# Nanobody replacements against an ACT domain-containing protein

Target, from unclassified Elusimicrobiota: MATQKKECYRTSIVFSLKDKVGALLSALKSFKKYRINLTRIVSRPDINKEWEYIFFIEIEGKKDSPNVKKALSELKSNTCSIYVLGTYPLKIV

Starting nanobody: QVQLVETGGGLVQPGGSLRLSCTASGFTVSNYFMTWYRQAPGKQRELVAVILDIDNYANYTDSVRGRFTISRDNTKNMVYLQMNSLKPEDTAVYYCNVLNYNSWGQGTQVTVSS

Predicted starting complex, target first:
């Protein structure tokens, strides 16, 4: 399989979940399955939906790479809503 | 109740800059993911920027990354969008909001034309 190192990219995603047992674990399983590292996770309550939370995550990889596409497809099926903000190169600044 | 008032839009030439302001009332901005969206004529509203926490970590869509900066002033309960290197494609009505909130202010028009 491809072993070549492309470049160090991050992808940022925002999604929402209902506040119920196991929801976050279920939503994030795909990243473990496809061996995608999360570099940031932050949550805040949804202002107008009691018992829902909004999550921002940053993952290693490009949104168009095969593994990330598969992981995002599975994440979408486990979330109430999802936005993929975009992919950007790793920066020191 | 939740109110969001956007100001600072205007007509500007390509390469120019504008600073948008958002005054929030009815909630505390530091408790939520604050965002800017934009809607160009005939297009769906799109998320442009989000600011995540008290350390002002922020993120952006690819089309504006490196040109726009979201920030907030928690003491004034305000959110800002500094827009530099503006392009005609940035022409839109800009809205601030709490991420995933389905009620909108009037927005502020930004027009970039030569």

The site covers a sheet of target strands, where hydrophobic V14, I54, F56 and L85 lie among polar residues, plus the loop from D46 to K49. The binder's CDR1 and CDR3 reach both sheet and loop, while CDR2 lies over target F56. Numbering is sequential along each chain, without an antibody scheme.

All structures and effects here come from computed comparisons of interfaces, not measurements. Each candidate is compared with the parent sequence, the best design up to that point.

## D to P at position 53

Binder D53, in CDR2, only grazes target V42 and R44. The replacement is predicted to help binding. P53 packs against both, probably because its compact ring fits here and may stiffen the loop. This candidate becomes the parent sequence.

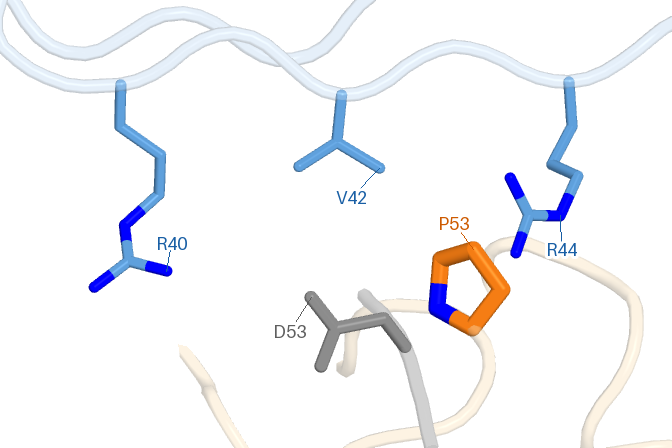
D to P at position 53 beside target R40, V42 and R44, with the old side chain gray, the new one orange and target residues blue. Dashes in these pictures mark polar contacts in a single prediction; the text counts only contacts that most of the models share.

## N to Y at position 59

N59, in CDR2, hydrogen bonds to target S12 and Y88 and contacts F56, L85 and Y88. This variant probably binds less strongly, by prediction. Y59 still meets F56 and Y88, but both hydrogen bonds disappear, as does binder D62's salt bridge to target K63. The ring seems too large for the amide's niche.

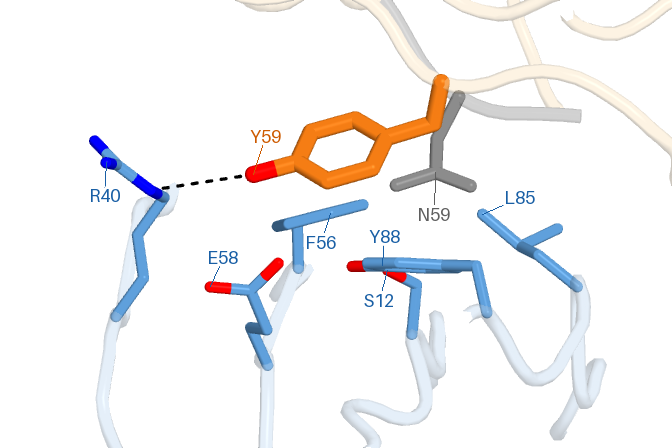
N to Y at position 59, with target S12, F56, L85 and Y88.

## F to Y at position 27, Y to F at 32, L to I at 52

F27 and Y32, in CDR1, rest on target I47, and L52, in CDR2, on V42 and F56. The bottom line is poorer predicted binding. Both new rings keep I47, but I52 misses V42, and binder N100 loses a hydrogen bond to target S81. No single replacement can be blamed.

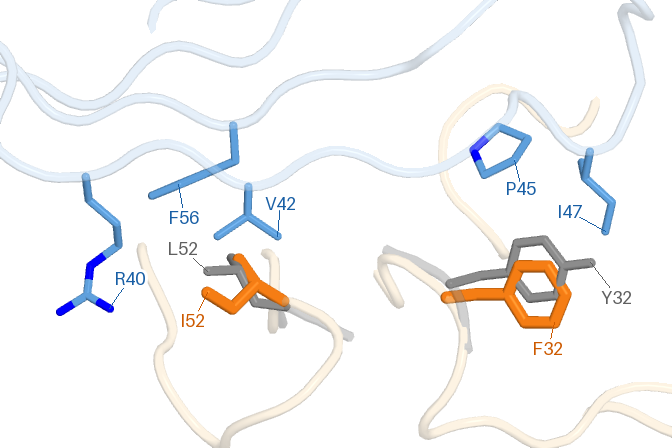
L to I at position 52 and Y to F at 32, with target V42, I47 and F56.

## V to G at position 50

V50, in CDR2, packs against target F56. The replacement is predicted to hurt binding greatly. G50 makes no lasting contact, and binder N59 also loses F56. Removing the side chain probably leaves a hydrophobic cavity and loosens the strand.

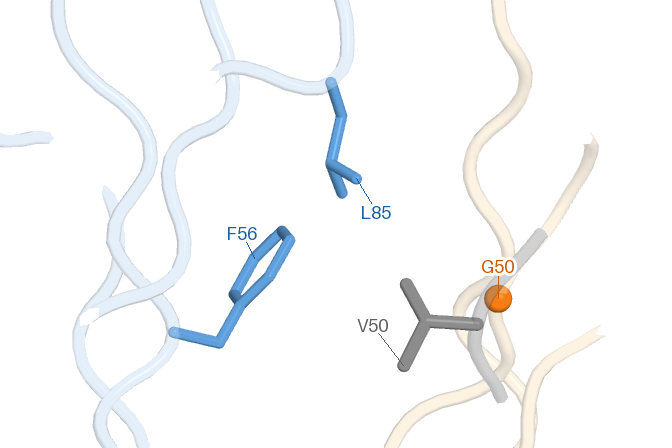
V to G at position 50, with target F56 and L85.

## L to S at position 52, N to M at 59, N to Q at 100

L52 covers target V42 and F56, N59 bonds to S12 and Y88, and N100, in CDR3, bonds to S81 and contacts I54. This variant is expected to bind far less strongly. It has no reliable modelled placement, so contacts cannot explain the result. Disturbing three interface residues together may simply be too much.

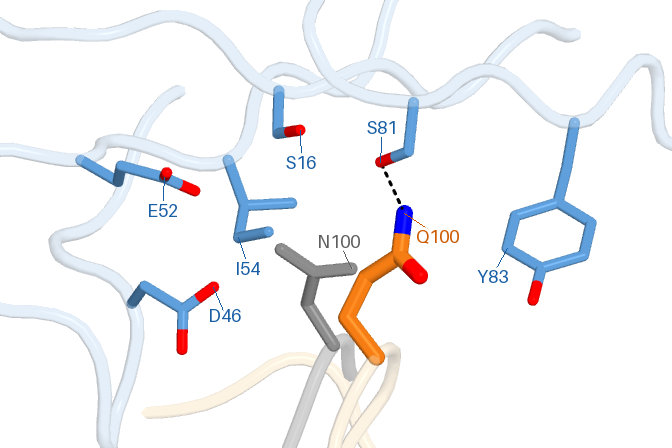
N to Q at position 100, with target D46, E52, I54 and S81.

## Y to W at position 57, L to V at 99, Y to H at 101

Y57, in CDR2, lies on target R40 and F56 and hydrogen bonds to E58. In CDR3, L99 contacts target V14, I54 and Y83, and Y101 contacts I47 and N48. On balance, predicted binding is poorer. W57 loses the E58 bond and the shorter V99 loses Y83, while H101 gains a bond to N48. Either loss could contribute.

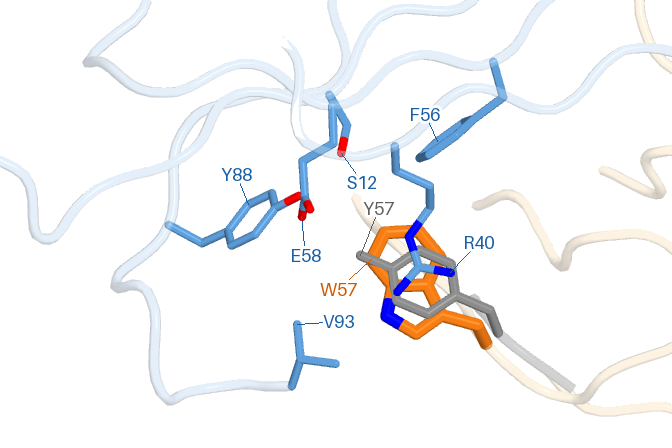
Y to W at position 57, with target R40, F56 and E58.

## F to H at position 33

F33, in CDR1, sits among target V42, S43, R44, I54 and F56. The replacement is modelled as hurting binding. H33 keeps most of these neighbors and bonds to the target I54 backbone, but loses F56. A smaller, polar ring apparently suits this largely hydrophobic spot less well.

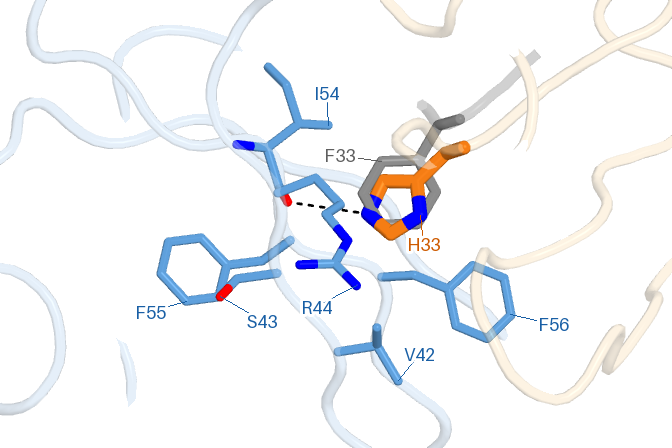
F to H at position 33, with target V42, S43, R44, I54 and F56.

## P to Y at position 53

P53 packs against target V42 and R44. The tyrosine variant is expected to bind less strongly. Despite its size, Y53 finds no stable contact, suggesting that proline's shape or backbone restraint matters more than bulk.

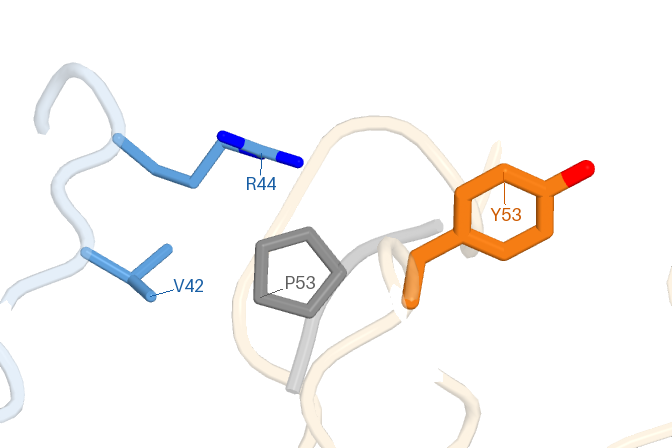
P to Y at position 53, with target V42 and R44.

## Y to L at position 32, P to T at 53, Y to L at 57

Y32 touches target I47, P53 touches V42 and R44, and Y57 lies on R40 and F56 while bonding to E58. The net prediction is poorer binding. Both leucines retain their packing partners, but L57 cannot bond to E58 and T53 falls out of contact. Binder F33 and V50 also lose packing, so the cost may be shared.

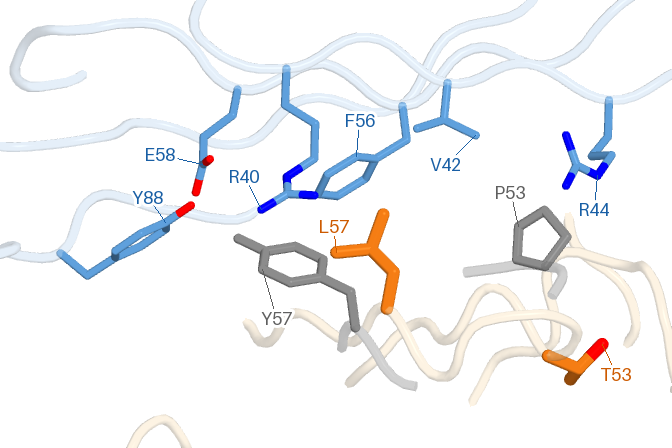
Y to L at position 57 and P to T at 53, with target R40, V42, R44, F56 and E58.

## F to I at position 33

F33 spans target V42 to R44, I54 and F56. Isoleucine here is predicted to hurt binding. I33 only brushes I54 and F56. Taken with the histidine result, this suggests that the spot needs both hydrophobicity and a broad, flat ring.

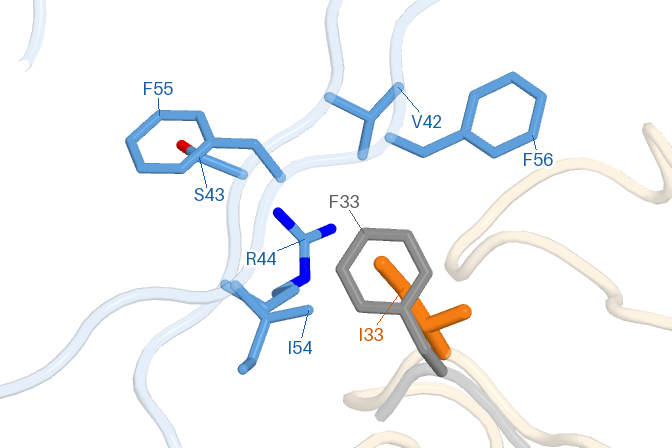
F to I at position 33, with target V42, R44, I54 and F56.

## L to Y at position 99

L99 contacts target V14, I54 and Y83. This variant probably binds more strongly, according to the prediction. Y99 keeps those partners, adds F15, and hydrogen bonds to S81 and the V14 backbone. Binder N100 also gains a bond to target E52. The ring likely fills the hydrophobic patch while its hydroxyl reaches polar groups at the edge. This candidate becomes the parent sequence.

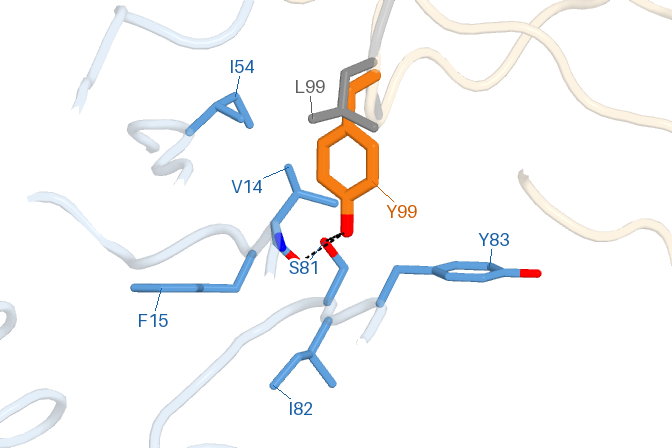
L to Y at position 99, with target V14, F15, I54, S81 and Y83.

## V to K at position 98

V98, in CDR3, packs against target I47. The bottom line is weaker predicted binding. K98 merely skims target N48, and binder V2 and F27 lose I47 too. A long, charged side chain probably disrupts the hydrophobic cluster around that residue.

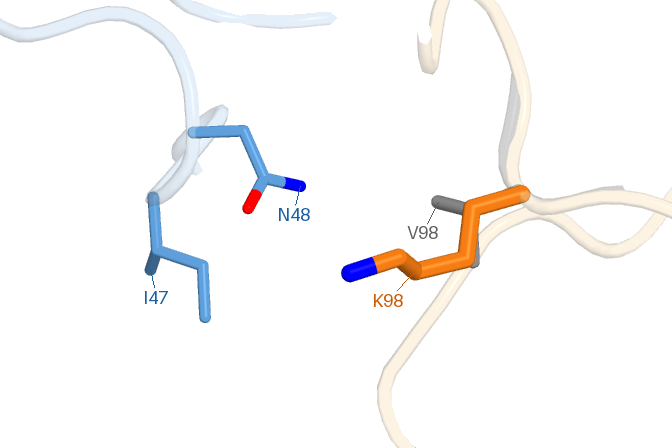
V to K at position 98, with target I47 and N48.

## N to S at position 31, Y to V at 99, N to S at 100

N31, in CDR1, grazes target R44. Y99 fills the patch around target V14, and N100 bonds to D46, E52 and S81. Together the replacements are predicted to hurt binding severely. S31 still grazes R44, V99 retains only V14 and I54, and S100 makes only faint contacts. The lost CDR3 hydrogen bonds and packing are the likely cause.

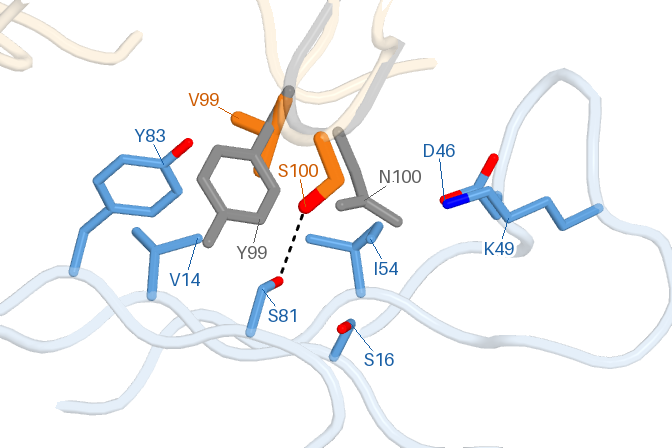
Y to V at position 99 and N to S at 100, with target V14, D46, I54, S81 and Y83.

## L to I at position 52, D to E at 55, Y to L at 57

In CDR2, L52 covers target V42 and F56, D55 forms a salt bridge with R40, and Y57 bonds to E58. This variant is expected to bind less strongly. I52 and L57 keep their packing partners, but the E58 bond goes, and E55 loses R40 despite having the same charge. These polar contacts may depend on exact reach, though neither is tested alone.

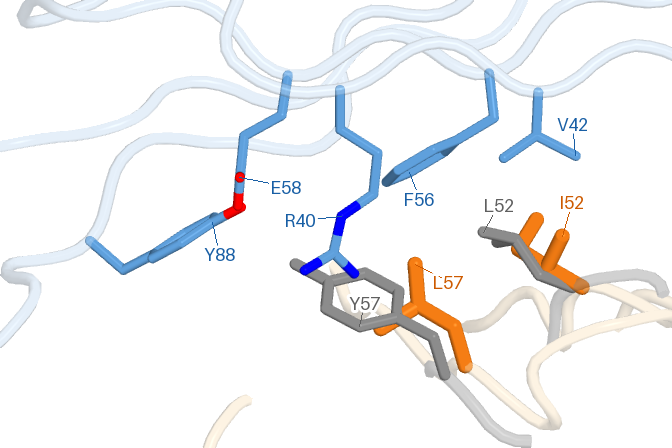
Y to L at position 57 and L to I at 52, with target R40, V42, F56 and E58.

## F to Q at position 27

F27 rests on target I47. Overall, predicted binding is essentially unaffected. Q27 still meets I47, so an aromatic ring seems unnecessary here. The parent sequence keeps F27.

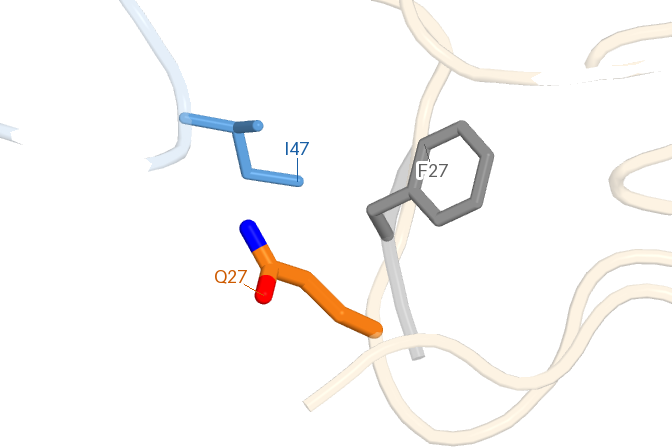
F to Q at position 27, with target I47.

## A to P at position 58, Y to N at 101, N to D at 102

A58, in CDR2, and N102, in CDR3, have no persistent target contact, while Y101 packs against target I47 and N48. The combination is predicted to help binding. N101 keeps I47 and hydrogen bonds to N48, D102 forms a salt bridge with K49, and binder N100 gains a backbone bond to K49. P58 makes no lasting contact. A better polar match to the target loop is plausible, but the credit cannot be divided. All three replacements enter the parent sequence.

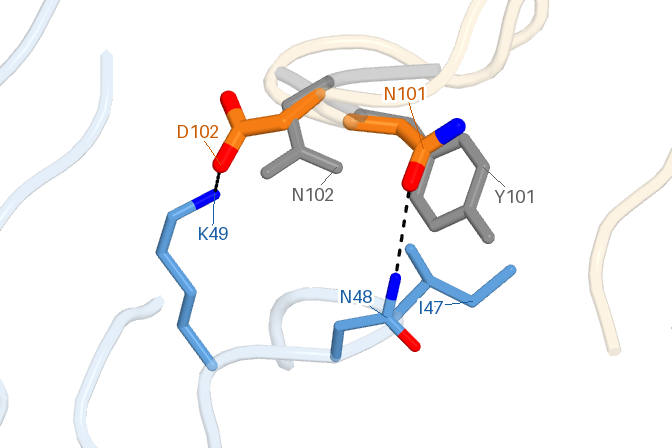
Y to N at position 101 and N to D at 102, with target I47, N48 and K49.

## Y to F at position 32

Y32 packs against target I47. This variant is expected to bind about as strongly. F32 makes the same contact, suggesting that the hydroxyl adds little. The parent sequence keeps Y32.

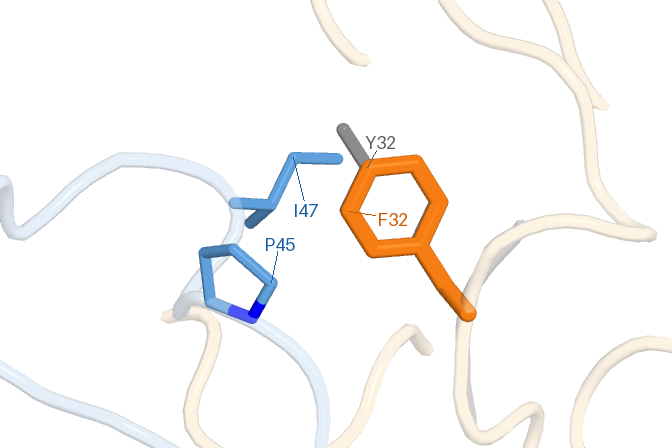
Y to F at position 32, with target P45 and I47.

## Y to F at position 32, Y to S at 57, N to D at 100

Y32 touches target I47, Y57 engages R40, F56 and E58, and N100's side chain bonds to D46, E52 and S81. The bottom line is poorer predicted binding. F32 keeps I47, while S57 trades the ring's contacts for a bond to R40. D100 bonds to target Y83 but brings negative charge near D46, and binder D102 loses its salt bridge. Since F32 alone is neutral, the other two replacements are the likelier causes.

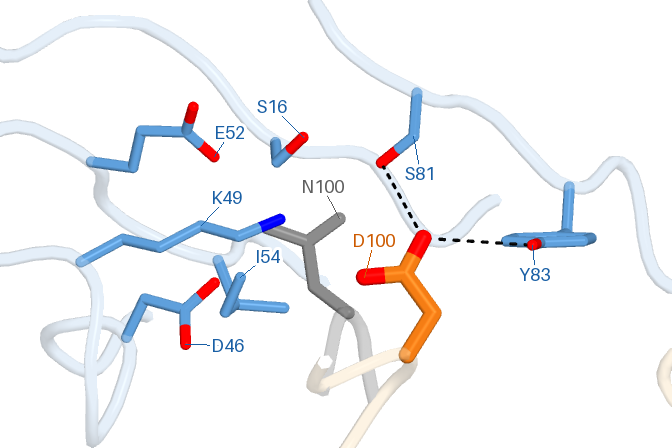
N to D at position 100, with target D46, K49, E52, S81 and Y83.

## L to F at position 52

L52 packs against target V42 and F56. The replacement is predicted to hurt binding greatly. F52 keeps both and adds R40, but binder D55 loses its salt bridge to R40 and Y57 its bond to target E58. The larger ring probably crowds its neighbors out of place.

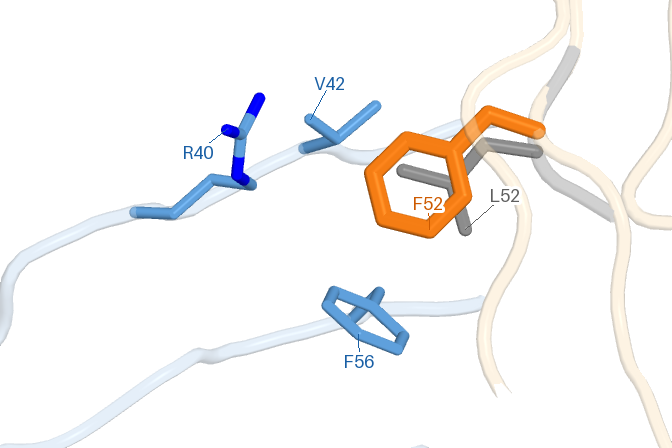
L to F at position 52, with target R40, V42 and F56.

## What the predictions favor

Best design overall: QVQLVETGGGLVQPGGSLRLSCTASGFTVSNYFMTWYRQAPGKQRELVAVILPIDNYPNYTDSVRGRFTISRDNTKNMVYLQMNSLKPEDTAVYYCNVYNNDSWGQGTQVTVSS

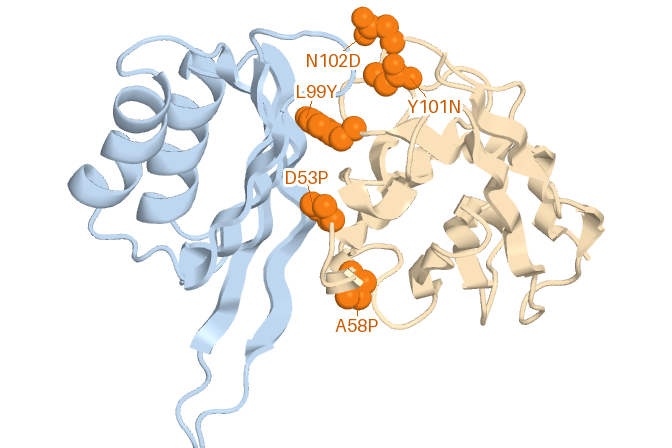
The whole final complex, with the target pale blue, the binder pale orange and side chains that differ from the start as orange spheres.

This design carries P53, P58, Y99, N101 and D102. It is predicted to bind far better than the start, with a confidently modelled interface.

On the target sheet, the predictions favor closely fitted hydrophobic side chains: a phenyl ring at binder position 33, valine at 50 and leucine at 52 around target F56, and proline at 53 beside R44. Position 99 favors tyrosine, which combines packing with hydrogen bonding. Target I47 is best met by a small hydrophobic residue at 98, while binder positions 27 and 32 tolerate some change.

Around this core, the predictions favor matched polar groups. Binder N59 pairs with target S12 and Y88. With support only from combined replacements, D55 pairs with target R40, Y57 with E58, N100 with D46, E52 and S81, and N101 and D102 with N48 and K49.

The changes to avoid are a cavity at 50, bulky rings at 52, 53 or 59, loss of the phenyl ring at 33, lysine at 98 and, less certainly, negative charge at 100 beside target D46.